# Side-chain variants of a minibinder against a bacterial acyl-CoA thioesterase

The target was a bacterial acyl-CoA thioesterase.

Target sequence: MATSDKVEATIDHGPVTIEGHGTFFHRLHSRVRSYDVDRQGIVHNAVYLYWLEAARIEYFRDIGVPIDRQSFVTKHRFVVASTEIAYKMAAQFDDAYTVFTRVSFVKNSSFGFEHVIRHENGTVLATAKSVLVHLNPASNRPERIPDSYRTLIREFEGDAVVLSE

Starting binder: SDDDDENETTTSSLQLTYNKKGNISEYALLIVIHRGDRELIFSLAQKFDKDEGAMTDKEFFDDLYELFDDLKEMFPDFDLDRFIN

Predicted complex (target, then binder):
């Protein structure tokens, strides 16, 4: 029987410390696809933003936030208000990479993700920070992040996350 | 610092659409700052299907200012005050 030669995205958990960037408990592993690259075989800058989005969704799923079409759209709404990204090294077609993700703070209605994207060989490809805002689904105005989600984040991140009231 | 000005380009826009009651029924805010190898994108857009979801000017700007306070803490080396003054 032939084994699968395809690499699919995988997730794992547990502490990994990246020198100069601290400790992360969540990782999404994947590989650069042909549709990710330009004519020179280099990953388009915008593609990194898509990798961050995928990693954030899996982070929420893994900490216990119900993620499906119904609950994601109708129960709680989080929008990305901002993303800062620093492009350190270009990725190329078929490179294997990991997106490390953590929540660094939770304020009343906003919270921050921090990411490192790292090549399989250990080279940091990009670093990023994003601020997300919890919106009331009826009014679309900022609303306090539910205490249940604050608890899930604290349980996953431990004492390193800064929680504000 | 003069470092913020040497390699920085900025694009910004705010679009507001008002309903018949004078409330904001749709908005789109975009700020993109390029500085060397870094890019900061602030992007927020909402559309309200019903008048109940629409915002007064005061509600919109109060919410925006609160968000910008959070953004300034996260991104202190970007001069975000220039977009609210």
């Amino acid at each position: 029987m032939a084994t699968s030669d395809k690499v699919e995205a995988t997730i794992d958990h547990g502490p990994v410390t990246i020198e100069g960037h601290g400790t992360f408990f969540h990782r999404l592993h994947s590989r650069v696809r042909s549709y990710d690259v330009d004519r020179q075989g280099i990953v388009h800058n915008a593609v990194y933003l898509y990798w961050l989005e995928a990693a954030r969704i899996e982070y929420f799923r893994d900490i216990g936030v119900p993620i499906d079409r119904q609950s994601f759209v109708t129960k709680h709404r989080f929008v990305v208000a901002s993303t800062e990204i620093a492009y350190k090294m270009a990725a190329q077609f078929d490179d294997a990479y990991t997106v490390f993700t953590r929540v660094s703070f939770v304020k009343n209605s906003s919270f921050g993700f921090e990411h490192v994207i790292r090549h399989e060989n250990g080279t940091v490809l990009a670093t990023a920070k994003s601020v997300l805002v919890h919106l009331n689904p009826a009014s679309n105005r900022p609303e306090r992040i539910p205490d249940s989600y604050r608890t899930l984040i604290r349980e996953f991140e431990g004492d390193a996350v800064v929680l504000s009231e | 610092s003069d470092d913020d000005d040497e390699n920085e380009t900025t694009t910004s826009s705010l679009q507001l659409t008002y309903n018949k009651k004078g409330n904001i029924s749709e908005y789109a805010l975009l700020i993109v700052i390029h500085r060397g190898d870094r890019e900061l994108i602030f992007s927020l857009a909402q559309k309200f299907d019903k008048d109940e979801g629409a915002m007064t000017d005061k509600e919109f700007f109060d919410d925006l200012y609160e968000l910008f306070d959070d953004l300034k803490e996260m991104f202190p080396d970007f001069d975000l005050d220039r977009f609210i003054n």

All structures and binding changes described here were computational predictions, not experimental observations.

## 1. Variant D63F+F75Y

In the predictions, D63F+F75Y appeared to improve binding greatly over the starting design. In the binder's helix, Asp63 had formed a salt bridge with target Arg141; Phe63 gave this up, stayed against target Pro142 and reached Val133. In a binder loop, Tyr75 retained the phenylalanine's contacts with target Glu84, Lys129 and Val131, adding hydrogen bonds to Ser82 and the Lys129 backbone. The backbone of binder Gly53 and Ala54 also bonded to target Arg141. Greater nonpolar burial and a well-placed hydroxyl plausibly contributed, although neither edit was tested alone. This variant became the current lead.

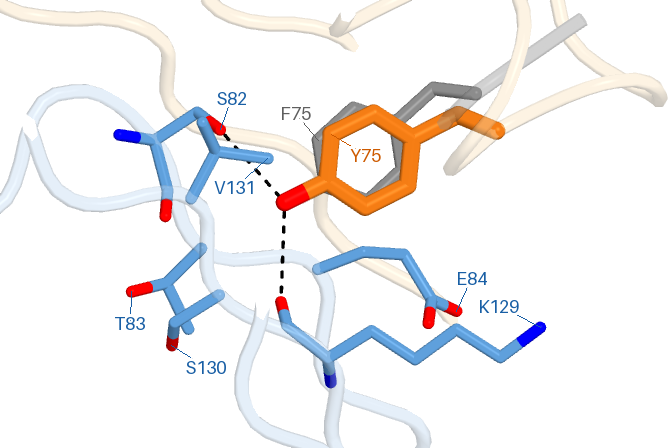
F75Y beside target Ser82, Glu84, Lys129 and Val131, with the old side chain gray, the new one orange and target residues blue. Only one of the repeated predictions is pictured each time, with dashes for its possible hydrogen bonds; the text follows the consensus of the predictions, so the two can differ.

## 2. Variant R38L+F42A

The set R38L+F42A was predicted to underperform the current lead by a wide margin. On the binder strand that paired with the target, Arg38 had formed a salt bridge with target Glu84 and rested on Ala86, while Phe42 lay against target Ser82. The variant could not be placed reliably, so lost charge pairing and lost bulk remained only possible explanations.

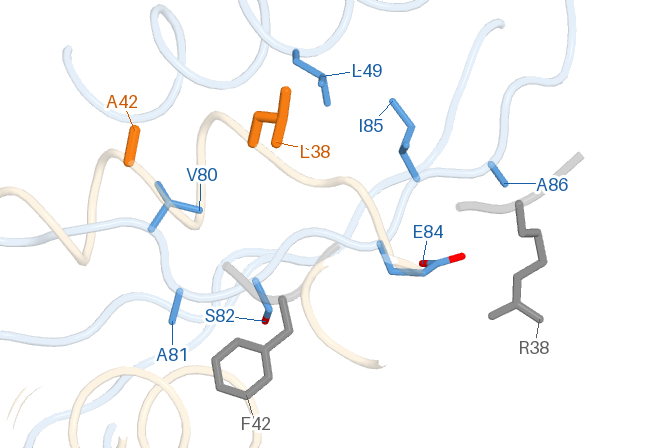
R38L+F42A laid onto the earlier design's pose, near target Ala81, Ser82, Glu84 and Ala86.

## 3. Variant D37Y+D70Q

With D37Y+D70Q applied, predicted binding was sharply reduced. Binder Asp37 had made a backbone hydrogen bond with target Tyr87 and a salt bridge with Lys88; Asp70, in the binder's helix, had paired with target Lys107 and hydrogen-bonded to Ser110. No trustworthy arrangement of the new complex emerged. Both edits removed a negative charge facing a lysine, but their effects could not be separated.

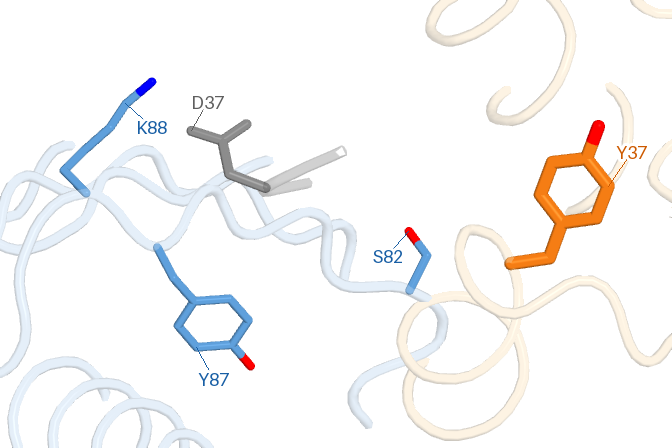
D37Y laid onto the earlier design's pose, near target Tyr87 and Lys88.

## 4. Variant E39V

E39V appeared to improve modelled binding and was carried forward. On the binder strand, Glu39 had hydrogen-bonded to target Tyr87 and paired through its backbone with Ile85. Valine kept only the backbone bond, so the contacts did not explain the gain. Its β-branched side chain favors extended conformations and may have steadied the strand.

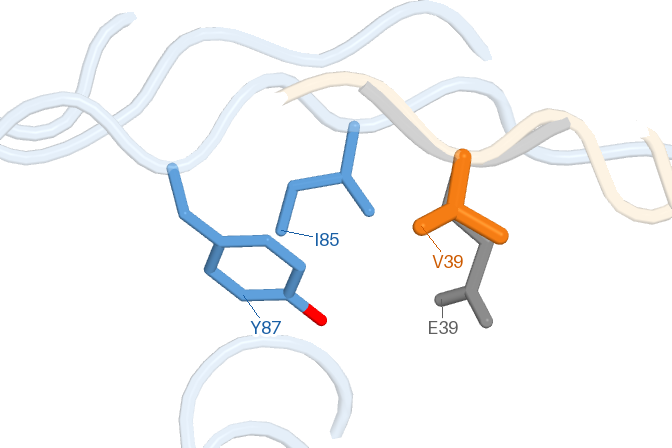
E39V beside target Ile85 and Tyr87.

## 5. Variant M74Q

Set against the current lead, M74Q underperformed in the predictions. Met74, in the binder's helix, had nestled among target Phe105, Gly112, Glu114, Lys129 and Val131. Glutamine only grazed target Glu84 and Lys129, and binder Met55 lost contact with target Arg141. Although similar in length to methionine, glutamine ends in a polar amide that probably suited this largely nonpolar patch poorly.

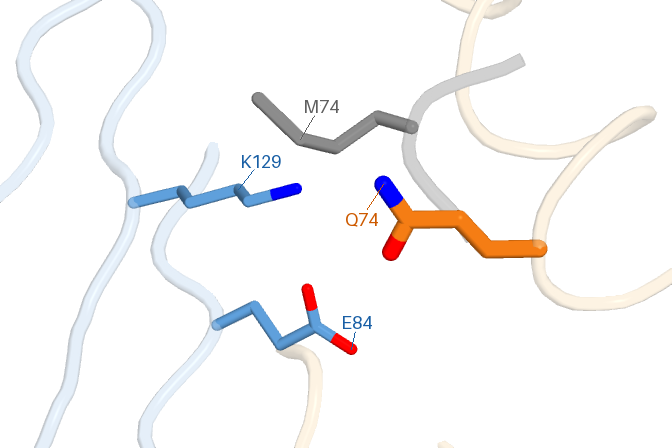
M74Q near target Glu84 and Lys129, with the old binder laid onto the new pose.

## 6. Variant L44R+Y75I

With L44R+Y75I in place, binding was expected to be much weaker. Leu44 on the binder strand had covered target Ala81, and binder Tyr75 had hydrogen-bonded to target Ser82 and the Lys129 backbone. The new complex was too uncertain for contacts to be assigned. A charge at a nonpolar contact, the loss of the ring and its hydroxyl, or both could have been responsible.

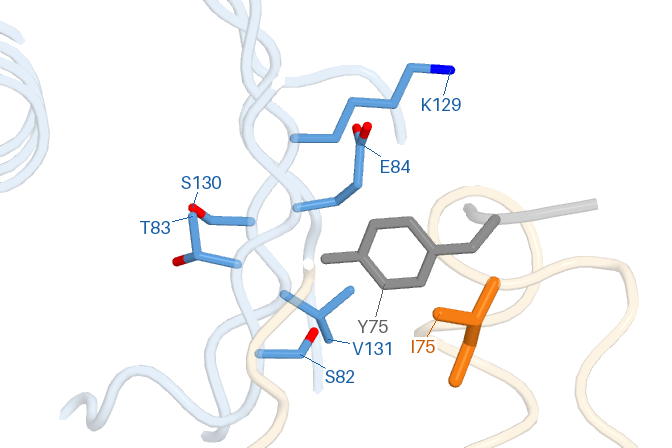
Y75I laid onto the earlier design's pose, among target Ser82, Glu84, Lys129 and Val131.

## 7. Variant I41R+M55G

I41R+M55G appeared to impair computed binding. On the binder strand, Arg41 preserved the isoleucine's backbone bond with target Thr83. In a binder loop, Met55 had leaned on target Arg141 and Pro142, whereas glycine scarcely reached Arg141. That arginine also lost its hydrogen bond with binder Ala54 and its salt bridge with binder Glu59. This suggested a loosened loop, though a cost from I41R could not be excluded.

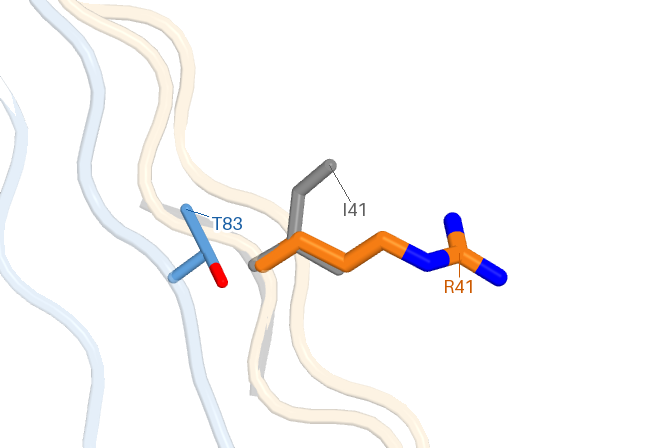
I41R beside target Thr83.

## 8. Variant D37N+F42I

The pair D37N+F42I was predicted to outperform the current lead, and replaced it. Binder Asn37 gave up the aspartate's salt bridge with target Lys88, but kept the backbone pairing with Tyr87 and added a hydrogen bond to that residue's main chain. Binder Ile42 remained against target Ser82 without reaching Ala81, and binder Leu67 lost contact with target Val133. The added bond or isoleucine's preference for strands may have outweighed these losses; neither edit was isolated.

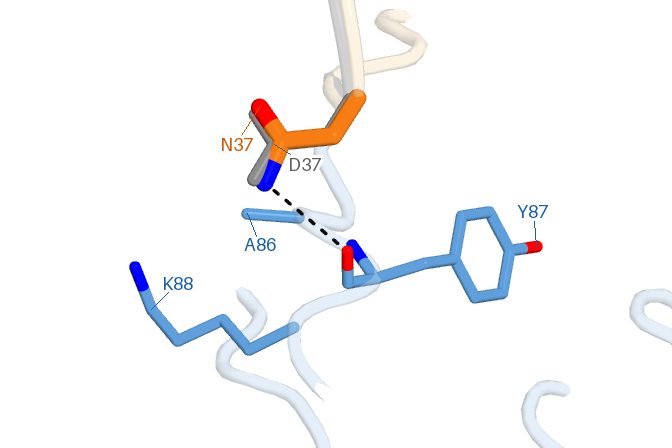
D37N beside target Ala86, Tyr87 and Lys88.

## 9. Variant D57E+F63W

With D57E+F63W applied, predicted binding was essentially maintained, and the edits were not kept. Position 57 of the binder's helix made no lasting target contact with either side chain. Binder Trp63 covered target Val133 and Pro142 as phenylalanine had, and added a hydrogen bond to Ser109. Neither this nor new contacts with target Asn108 and Asn140 brought a net benefit, suggesting that the smaller ring sufficed.

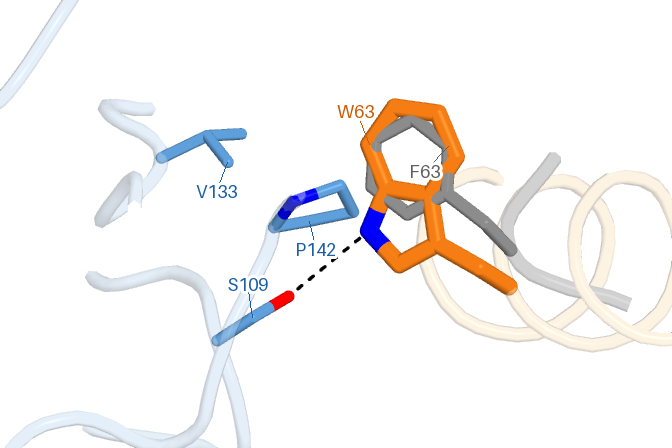
F63W beside target Ser109, Val133 and Pro142.

## 10. Variant M74E

M74E appeared to weaken binding in the model. The binder's methionine had contacted target Phe105, Gly112, Lys129 and Val131; glutamate lost these contacts and sat near the like charge of target Glu84. Binder Asp70 also lost its packing against target Lys107 and its bond to Ser110, although some contacts formed elsewhere. Together with M74Q, this implied that position 74 needed nonpolar character, since neutral and charged polar replacements both fell short.

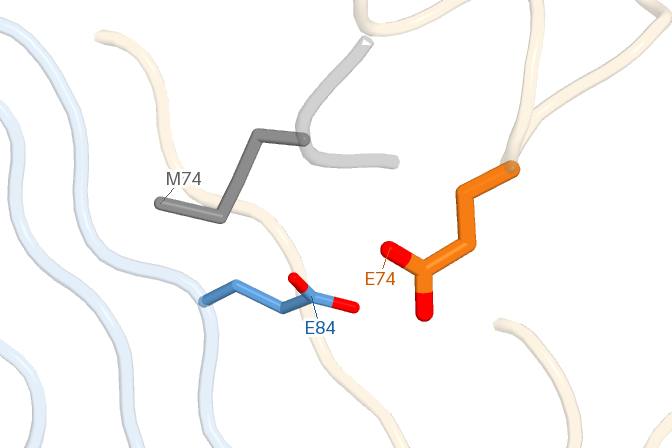
M74E near target Glu84, with the old binder laid onto the new pose.

## 11. Variant E52V+Y75Q

In computed standing, E52V+Y75Q fell far below the current lead. In a binder loop, Glu52 had only brushed target Arg141, and valine settled against target Ser139. Binder Gln75 still touched target Glu84 but lost the tyrosine's hydrogen bonds and its contacts with Ser82, Lys129 and Val131. This seemed the likelier cause, as a flexible amide cannot supply a ring's broad surface, but E52V may have contributed.

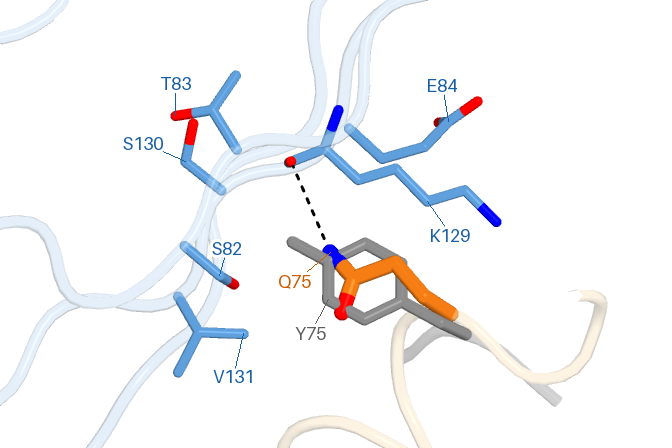
Y75Q among target Ser82, Glu84, Lys129 and Val131.

## 12. Variant R38K

With R38K introduced, binding was expected to stay about the same, and the current lead was retained. Binder Lys38 reproduced the arginine's salt bridge with target Glu84 and its contact with Ala86, while binder Glu66 gained contact with target Asn108. Either long, positively charged side chain apparently served here.

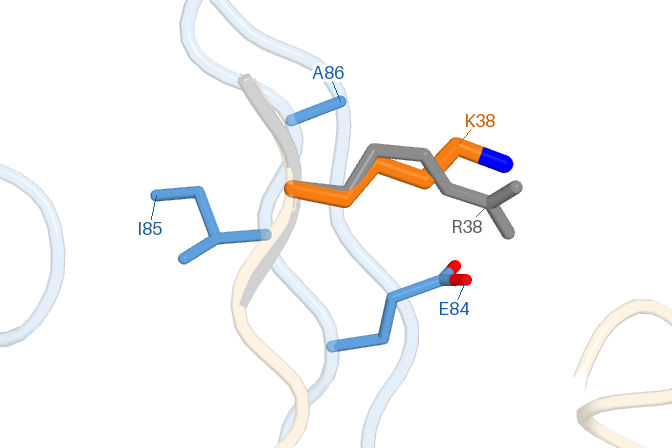
R38K beside target Glu84, Ile85 and Ala86.

## 13. Variant I42F+L71I

I42F+L71I appeared to impair predicted binding. Restoring binder Phe42 recovered contact with target Ala81 alongside Ser82. In the binder's helix, Ile71 kept the leucine's contact with target Val131 and also reached Ser82. Contacts were gained elsewhere too, so they did not explain the decline. Isoleucine may have suited the strand better than phenylalanine, and the helix less well than leucine.

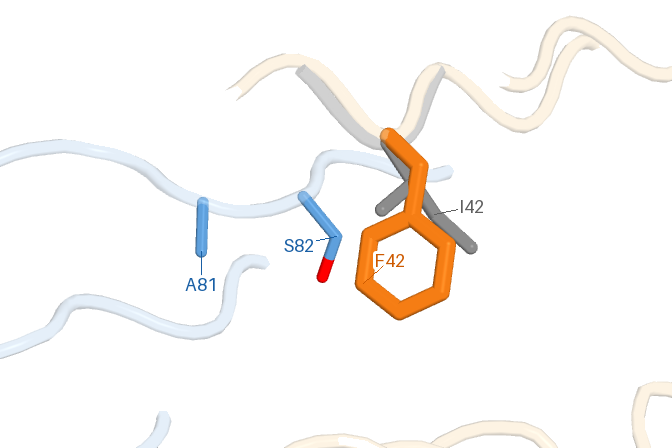
I42F beside target Ala81 and Ser82.

## 14. Variant V39Y+I42Y

The set V39Y+I42Y was computed to underperform the current lead substantially. Binder Tyr39 kept the backbone bond with target Ile85 and added contact with Tyr87, while binder Tyr42 stayed against target Ser82. However, binder Leu44 left target Ala81, binder Asp70 lost contacts with target Lys107 and Ser110, and binder Arg38 approached the like charge of target Lys88. Added bulk on the strand may have shifted the wider interface.

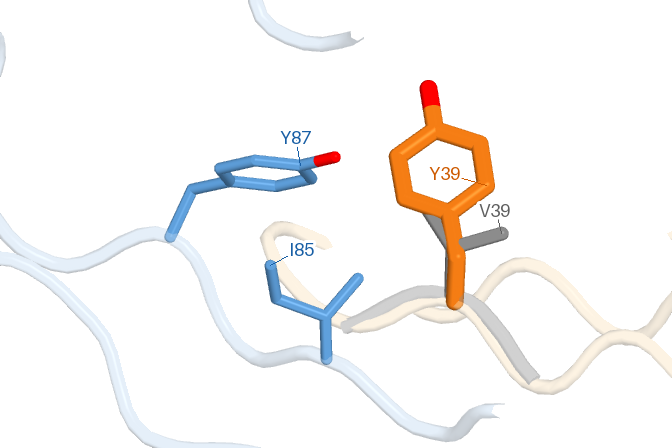
V39Y beside target Ile85 and Tyr87.

## 15. Variant V39L+I42Y

With V39L+I42Y applied, modelled binding was greatly reduced. Binder Leu39 preserved the backbone bond with target Ile85, and binder Tyr42 still met target Ser82. Binder Leu44 and Asp70 lost the same contacts as in variant 14, and binder Arg38 again neared target Lys88. New contacts from binder Glu66 to target Lys107 and Asn108 did not compensate. The recurrence pointed to the shared I42Y edit, although both variants also removed Val39.

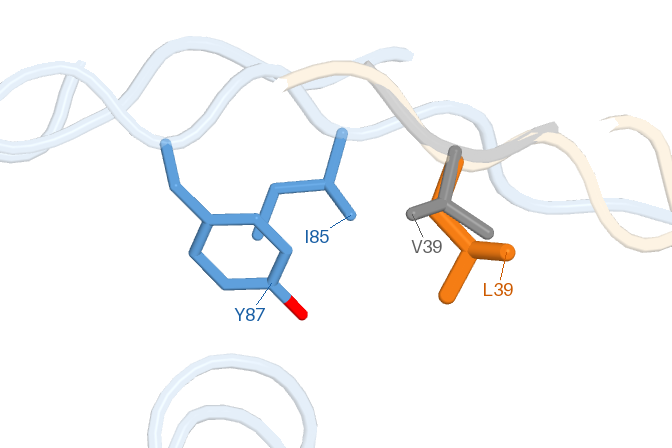
V39L beside target Ile85 and Tyr87.

## The best design and the target's preferences

The best design was variant 8, which carried D37N+E39V+F42I+D63F+F75Y relative to the start. It was predicted to bind far better than the starting design, with a confidently modelled interface.

Final sequence: SDDDDENETTTSSLQLTYNKKGNISEYALLIVIHRGNRVLIISLAQKFDKDEGAMTDKEFFDFLYELFDDLKEMYPDFDLDRFIN

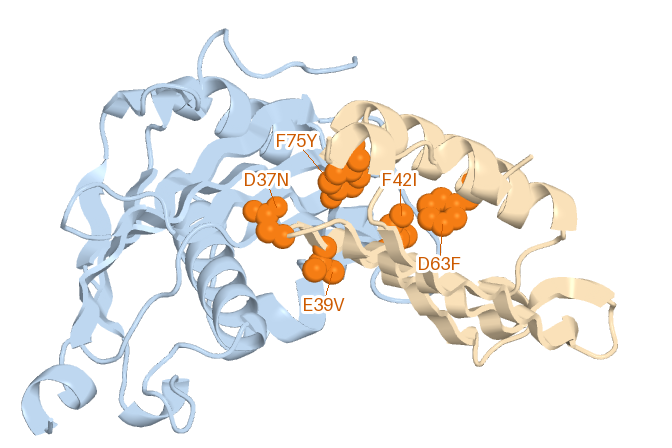
The whole final complex, with the target pale blue, the binder pale orange and side chains that differ from the start as orange spheres.

The predictions favored a binder whose residues 37, 39, 41 and 43 paired through the backbone with target Tyr87, Ile85, Thr83 and Ala81, respectively. Along this stretch of the binder, valine was preferred to glutamate at 39, Asn37 and Ile42 were favored together, and either arginine or lysine at 38 complemented target Glu84.

Beside the strand, the predictions favored nonpolar and aromatic side chains on the binder: methionine at 74 against target Phe105 and Val131, tyrosine at 75 bonding to target Ser82 and Lys129, and phenylalanine or tryptophan at 63 over target Val133 and Pro142. Binder Leu44 against target Ala81, Met55 against target Arg141 and Asp70 beside target Lys107 also seemed worth preserving.

The clearest thing to avoid was a polar or acidic side chain at binder position 74. On the less direct evidence of paired edits, the predictions also disfavored losing the ring at 75, placing alanine or tyrosine at 42, and removing the positive charge at 38.